Client: What is the target, and where does the binder sit?

Consultant: It is a bacterial PIN domain-containing protein. The binder, a nanobody, sits on a mostly helical surface bordered by loops and a strand.

Client: Here is the target sequence: MKGDRFVLDTNVLISAALSADSTPARVTLWVIAHARLIFAEATFEEFRSRLWRPKFDRYLTIERRNQILHDFSAIADWVELNDDALPVSSRDPDDDMFIRAAMAGSARWLVSGHKDLLDVQGLPAITILTPADMLKRISA

And the starting nanobody: EVQLVESGGGLVQAGGSLRLFCAASGFTLSPYVMAWLRQAPGKRREWVALILSIGLAAYADSVKDRFTISRDNAKNTVSLQMNSLKPEDTAIYFCARLGRGQFDLWGQGTQVTVSS

In silico complex, binder last:
Amino acid sequence: MKGDRFVLDTNVLISAALSADSTPARVTLWVIAHARLIFAEATFEEFRSRLWRPKFDRYLTIERRNQILHDFSAIADWVELNDDALPVSSRDPDDDMFIRAAMAGSARWLVSGHKDLLDVQGLPAITILTPADMLKRISA
Amino acid sequence: EVQLVESGGGLVQAGGSLRLFCAASGFTLSPYVMAWLRQAPGKRREWVALILSIGLAAYADSVKDRFTISRDNAKNTVSLQMNSLKPEDTAIYFCARLGRGQFDLWGQGTQVTVSS
Repeated sequence: MKGDRFVLDTNVLISAALSADSTPARVTLWVIAHARLIFAEATFEEFRSRLWRPKFDRYLTIERRNQILHDFSAIADWVELNDDALPVSSRDPDDDMFIRAAMAGSARWLVSGHKDLLDVQGLPAITILTPADMLKRISA
Repeated sequence: EVQLVESGGGLVQAGGSLRLFCAASGFTLSPYVMAWLRQAPGKRREWVALILSIGLAAYADSVKDRFTISRDNAKNTVSLQMNSLKPEDTAIYFCARLGRGQFDLWGQGTQVTVSS
């Protein structure tokens, strides 16, 4: 798992940015230290747009949001997506970008709490798992 | 001009401590991810520690729990506190600024020598 390439879904990244003690934050920090975080423009734009939702105005300044986005963009490896048909897809079409990013980035791991993504089968090179399950693996 | 300048290196006995400093000039350090790397004689440059602009820090396994990276945005500096030093920590230590996926600005380095 050290040196492996990871896609972290949007909720994992937001949780890491907001709370250093959360399970998503512990996984994210481990990936930063020991592995490679993967972004595509689509997955980064999802993170940016989610972070700018008004519900975060009470907790985050404009400057803090920009810091979070600059930090994560700087530490990641960036991949380009193509429009080839996916061999499998989630029941939620908004999840396709994470599968595409994982394939394009040769990511072994896709970390998500989203059940439609966790239910995807037929991707033998990619393990899709929760932050809690990922934390168990990196703690062993 | 835009530059990073390291200081604080020197000769220290095994088990000792040093604190390195990196001063940025010509740009504001605060929005950047900053890192320390090192290069021992005959070896490739290796990553040591990094610190996000939001304050989260990550460390290479070889230095975890012995080294602490910190930033002082008011002084436009990054520092590396190195405790419990070992002879294998002997290297030139470089401060670097992380751009998108690549280090895009480097200091000239400061020598750290740990004697047994």

Consultant: Numbering runs sequentially along each chain, not by an antibody scheme. All structures and outcomes here are computed, so experiments might show something different.

Client: What does G99D+G101R do?

Consultant: This CDR3 pair is predicted to be neutral, so the starting design stays. Arg101 keeps glycine's backbone hydrogen bond to target Ala74, lies against Ala76 and forms a salt bridge with Asp77. It also approaches the target's Arg36, whose like charge may cancel the gain. Binder position 99 only grazes Ala74 either way.

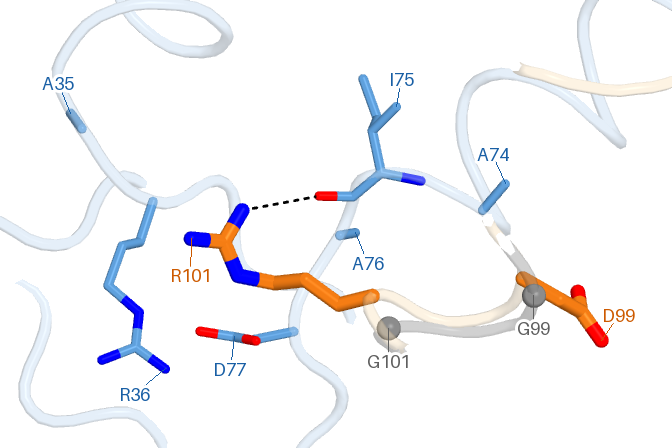
G99D+G101R near target Arg36, Ala74, Ala76 and Asp77, with old side chains gray, new ones orange and target residues blue. These views use one predicted model apiece and draw its polar contacts as dashes; the text goes by what most predictions agree on, which may be fewer bonds.

Client: And L50Y, in CDR2?

Consultant: It is predicted to be deleterious and is dropped. Leucine rests against target Ile32, whereas tyrosine hydrogen-bonds to that residue's backbone. The polar bond apparently fails to repay the lost hydrophobic packing.

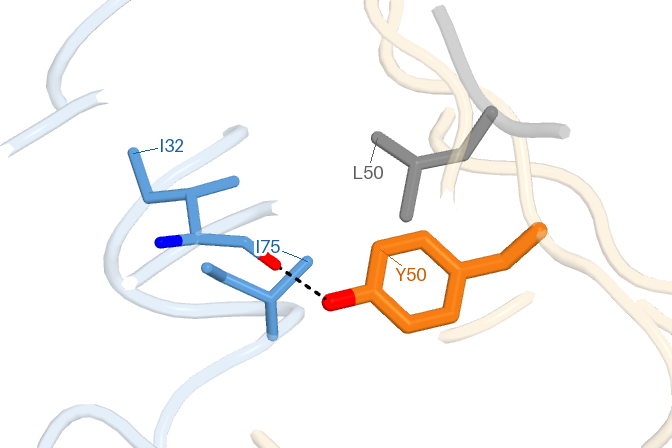
L50Y beside target Ile32 and Ile75.

Client: How does P31D+L98F fare?

Consultant: The prediction is strongly damaging. In CDR1, Asp31 gains a backbone hydrogen bond to target His70. In CDR3, Leu98 covers target Ala74 and Ile75, but phenylalanine retains only Ile75. The ring may fit poorly, though neither edit is tested alone.

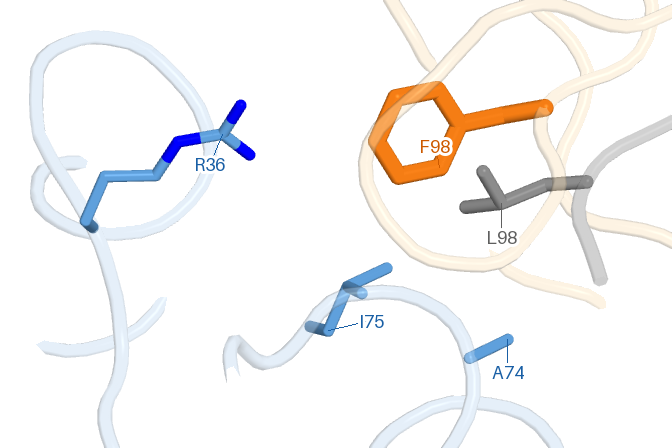
L98F with target Arg36, Ala74 and Ile75.

Client: What about S53L+I54Q?

Consultant: Together these CDR2 edits are predicted to be highly deleterious. Leu53 adds packing around target Gln67 and His70 but gives up serine's side-chain hydrogen bond to Asp71. Gln54 supplies its own bond to Asp71, yet loses Gln67 and places a polar group against target Ile68. The site seems to prefer the original arrangement of polar and hydrophobic side chains.

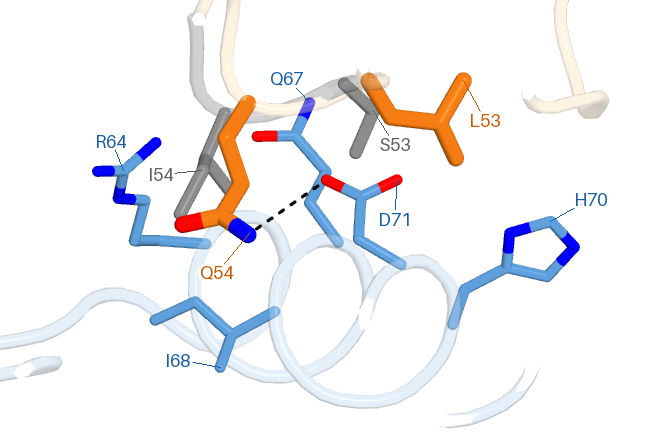
S53L+I54Q among target Arg64, Gln67, Ile68, His70 and Asp71.

Client: What happens with Y32D?

Consultant: It is predicted to be beneficial and becomes the best design so far. This CDR1 tyrosine has no stable target contact, and aspartate merely brushes target His70. Elsewhere, binder Val33 gains packing on target Ala74, while Arg100 and Gly101 gain backbone hydrogen bonds to target Ala74 and Ala76, respectively. The benefit may therefore be indirect, through better seating of the loops.

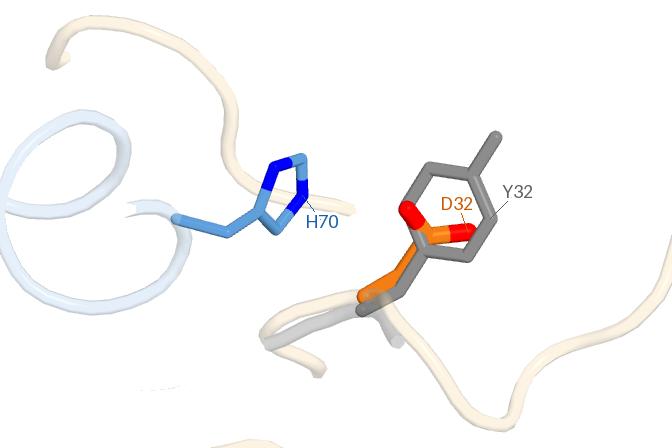
Y32D near target His70.

Client: And I54F on that background?

Consultant: This round is predicted to be severely damaging. Phenylalanine still meets target Arg64 and Ile68 and now leans on Asp71, but isoleucine's Gln67 contact and backbone hydrogen bond to Asp71 disappear. The larger ring probably displaces the CDR2 backbone.

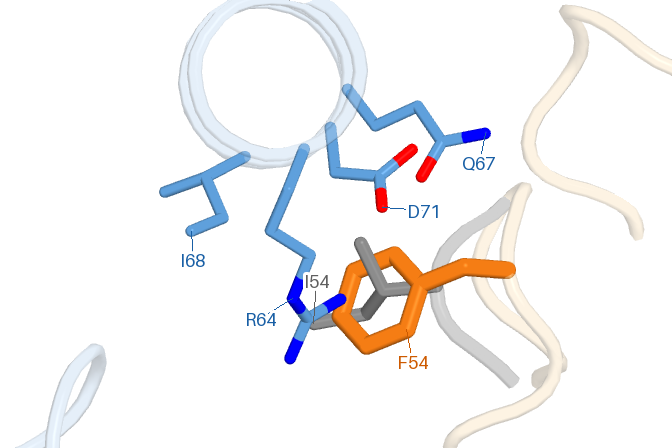
I54F with target Arg64, Gln67, Ile68 and Asp71.

Client: What comes of V33F+L52K?

Consultant: A strongly deleterious effect is predicted. Binder Val33 ordinarily sits against target Asp71, Ala74 and Ile75, with Leu52 also against Asp71. The variant cannot be placed reliably, so its contacts are unknown. Added bulk and charge may be hard to accommodate there.

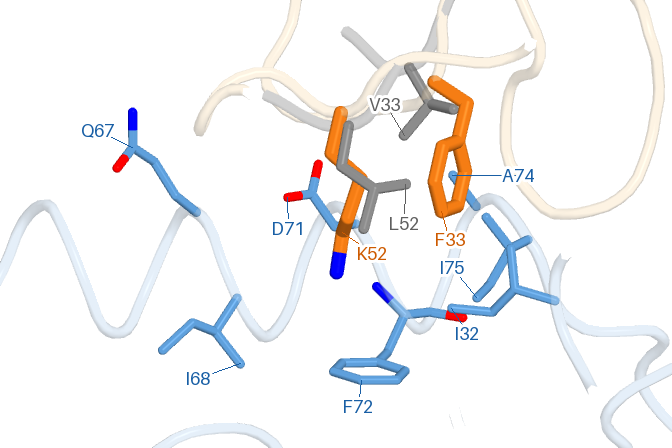
V33F+L52K laid onto the earlier design's pose, near target Ile32, Asp71, Ala74 and Ile75.

Client: How about S53Y+Y59L?

Consultant: That CDR2 pair is predicted to be damaging. Tyr53 reaches target Gln67 and keeps the backbone bond to Asp71, but loses serine's side-chain bond, as leucine does. Leu59 gives up faint contacts with target Ala33 and His34. Losing the small, well-placed hydroxyl is a plausible cause, though not an isolated one.

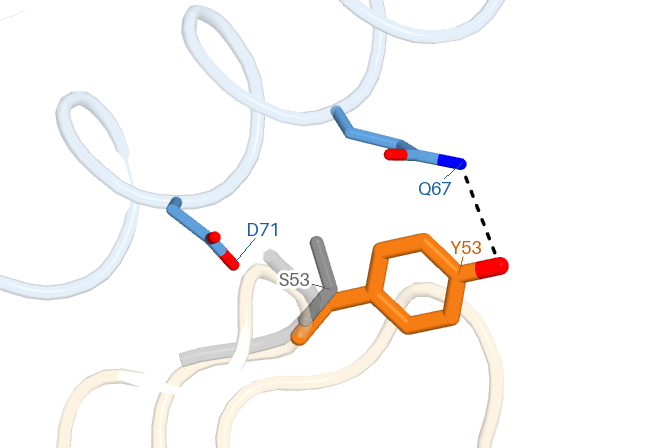
S53Y beside target Gln67 and Asp71.

Client: What does A58V+G99N do?

Consultant: It is predicted to be advantageous, and both edits join Y32D in the best design so far. Val58 in CDR2 rests on target Ala33 as alanine does, and Asn99 still only skims Ala74. Valine offers more hydrophobic surface, but the contacts don't explain the gain or show which edit supplies it.

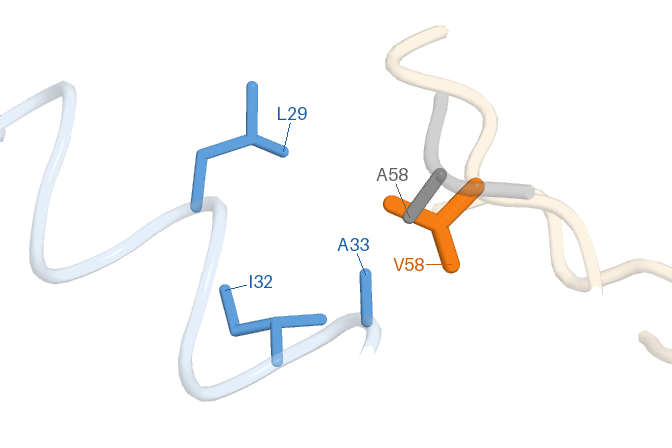
A58V near target Leu29, Ile32 and Ala33.

Client: And N99T+G101I?

Consultant: These are predicted to be very deleterious. Thr99 remains marginal to the interface. Ile101 lies against target Ala76 and Asp77 but loses glycine's backbone bond to Ala76, and binder Arg100 loses its salt bridge with target Glu41. Despite new contacts from binder Trp47, Ser53 and Ile54, the branched side chains may disturb how CDR3 lies.

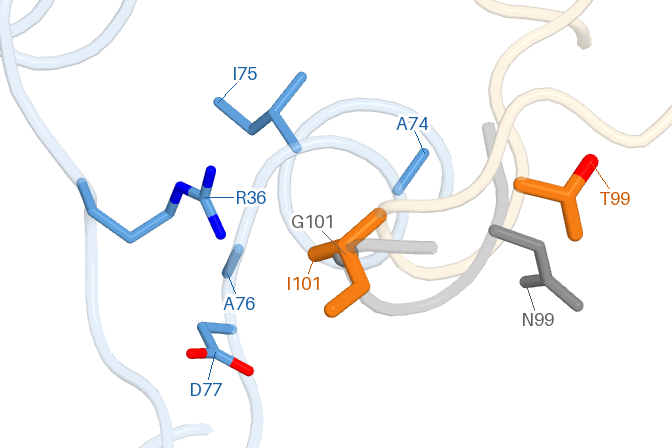
N99T+G101I with target Arg36, Ala74, Ala76 and Asp77.

Client: Where does D32T+L52Y come out?

Consultant: It is predicted to be damaging. Tyr52 extends leucine's Asp71 contact to target Ile32 and Ile75, while Thr32 only brushes target His70 and Asp71. Binder Pro31 gains packing on His70, but the salt bridge from framework Asp61 to target Lys2 goes. That loss, or removing Asp32, may outweigh the extra packing.

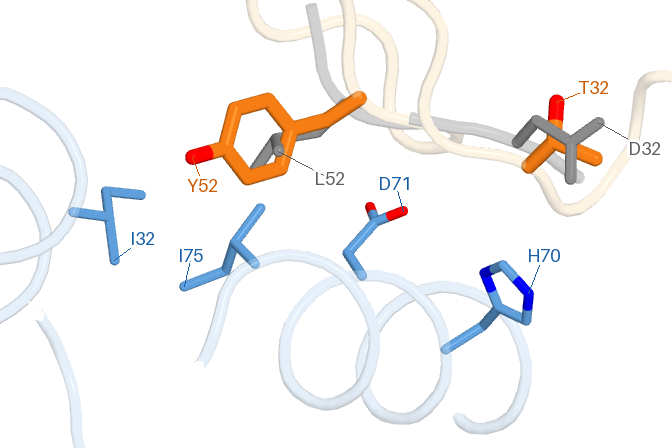
D32T+L52Y among target Ile32, His70, Asp71 and Ile75.

Client: What about P31G+L52F?

Consultant: The pair is predicted to be tolerated, with no clear gain, and is not kept. Gly31 preserves the backbone bond that proline now makes to target His70. Phe52 adds target Ile32 and Ile75 to its contacts, as tyrosine does, so again broader packing brings no evident reward.

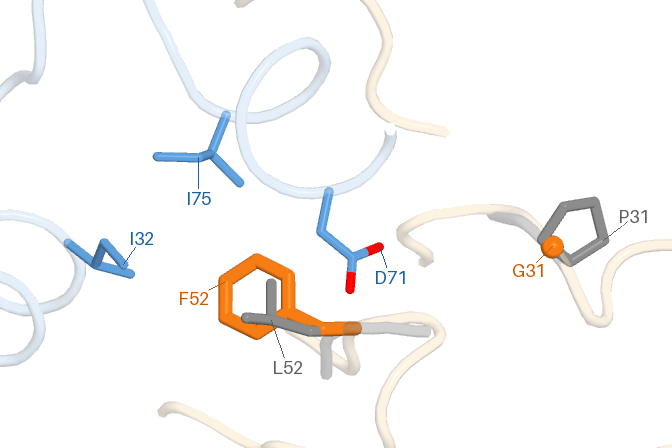
P31G+L52F with target Ile32, Asp71 and Ile75.

Client: And P31S+R100Y?

Consultant: The predicted effect is neutral, leaving the best design so far unchanged. Ser31 keeps the backbone bond to target His70. Tyr100 loses arginine's salt bridge to target Glu41 and backbone bond to Ala74, yet still lies against Trp78, while binder Val33 gains contact with Ile75. Covering Trp78 may matter more than carrying a charge.

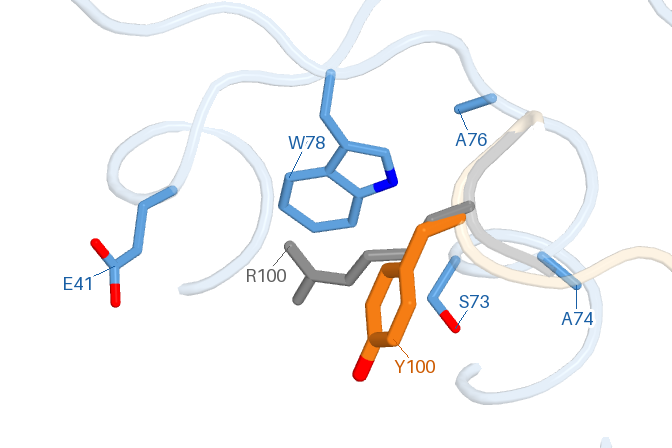
R100Y near target Glu41, Ala74 and Trp78.

Client: How does P31G+L56T fare?

Consultant: This round is predicted to be beneficial, and both edits are carried forward. Gly31 retains the backbone bond to target His70, while Thr56 in CDR2 reduces leucine's packing on target Leu29 to a glancing touch. These contacts don't account for the improvement, and neither edit can be credited alone.

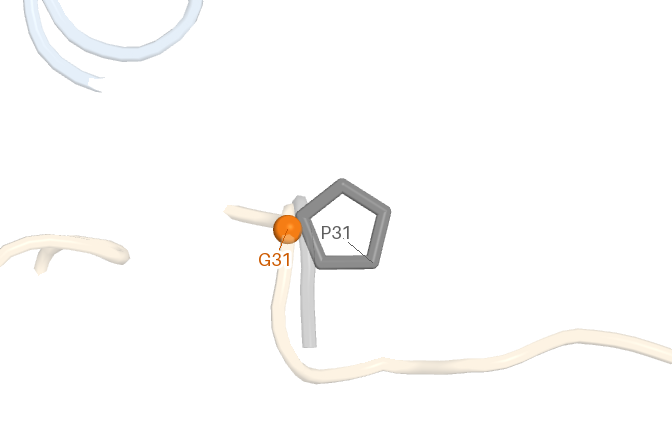
P31G, with no target residue close enough to be drawn.

Client: What happens with I54W+G101R?

Consultant: It is predicted to be severely deleterious. Trp54 touches target Arg64 and Ile68 but, like phenylalanine, loses Gln67 and the backbone bond to Asp71. Arg101 gains a salt bridge with target Asp77 and a bond to the Ile75 backbone, but loses the Ala76 bond and presses against positively charged Arg36. Since G101R is tolerated in an earlier pairing, tryptophan is the likelier cause.

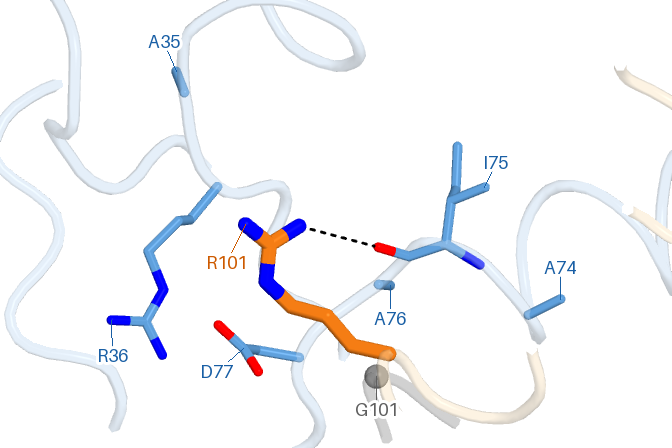
G101R among target Arg36, Ala74, Ile75, Ala76 and Asp77.

Client: And L52F+R100G?

Consultant: The pair is predicted to be highly damaging. Phe52 again reaches target Ile32 and Ile75, and binder Asp61 gains a hydrogen bond to His34. Gly100 keeps the backbone bond to target Ala74 but has no side chain for Glu41 or Trp78. With L52F and R100Y each tolerated in other pairs, uncovering Trp78 is a likely explanation.

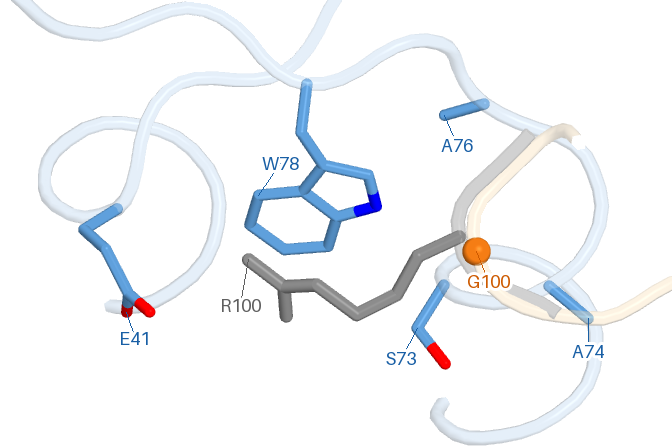
R100G near target Glu41, Ala74 and Trp78.

Client: Which design is best overall?

Consultant: The one carrying P31G+Y32D+L56T+A58V+G99N. It is predicted to be far better than the start, with a confidently modelled interface.

Its sequence is: EVQLVESGGGLVQAGGSLRLFCAASGFTLSGDVMAWLRQAPGKRREWVALILSIGTAVYADSVKDRFTISRDNAKNTVSLQMNSLKPEDTAIYFCARLNRGQFDLWGQGTQVTVSS

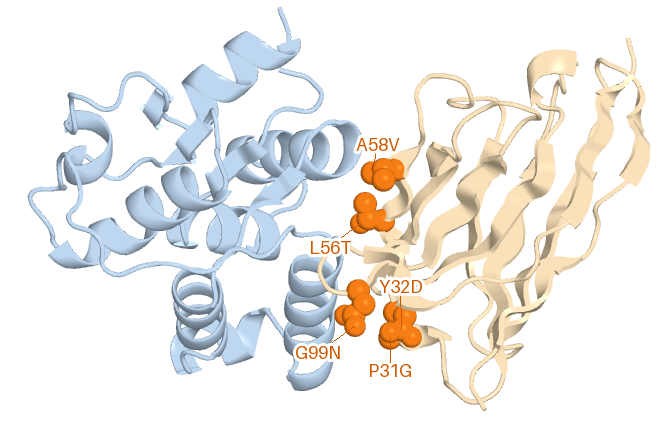
The final complex, with the target pale blue, the binder pale orange and side chains that differ from the start as orange spheres.

Client: So what does this target want from a binder?

Consultant: The predictions favor hydrogen bonds to target Asp71 surrounded by compact hydrophobic side chains. On the binder, that means the small hydroxyl of Ser53, the branched Ile54 with its backbone bond intact, and Val33 and Leu52 alongside. Aliphatic Leu98 covers target Ala74 and Ile75, and Val58 covers target Leu29, Ile32 and Ala33.

They also favor CDR3 lying backbone to backbone with target Ala74 and Ala76, with glycine at 101 and a large side chain at 100 against Trp78. Arginine there also pairs with target Glu41, as binder Asp61 does with Lys2. Aspartate is preferred to tyrosine at binder position 32, despite little direct contact.

The predictions argue against aromatic rings at binder position 54 and tyrosine at 50. With less certainty, because the edits come in pairs, they also discourage added bulk at 33, 53 or 98, isoleucine at 101 and removing the side chain at 100.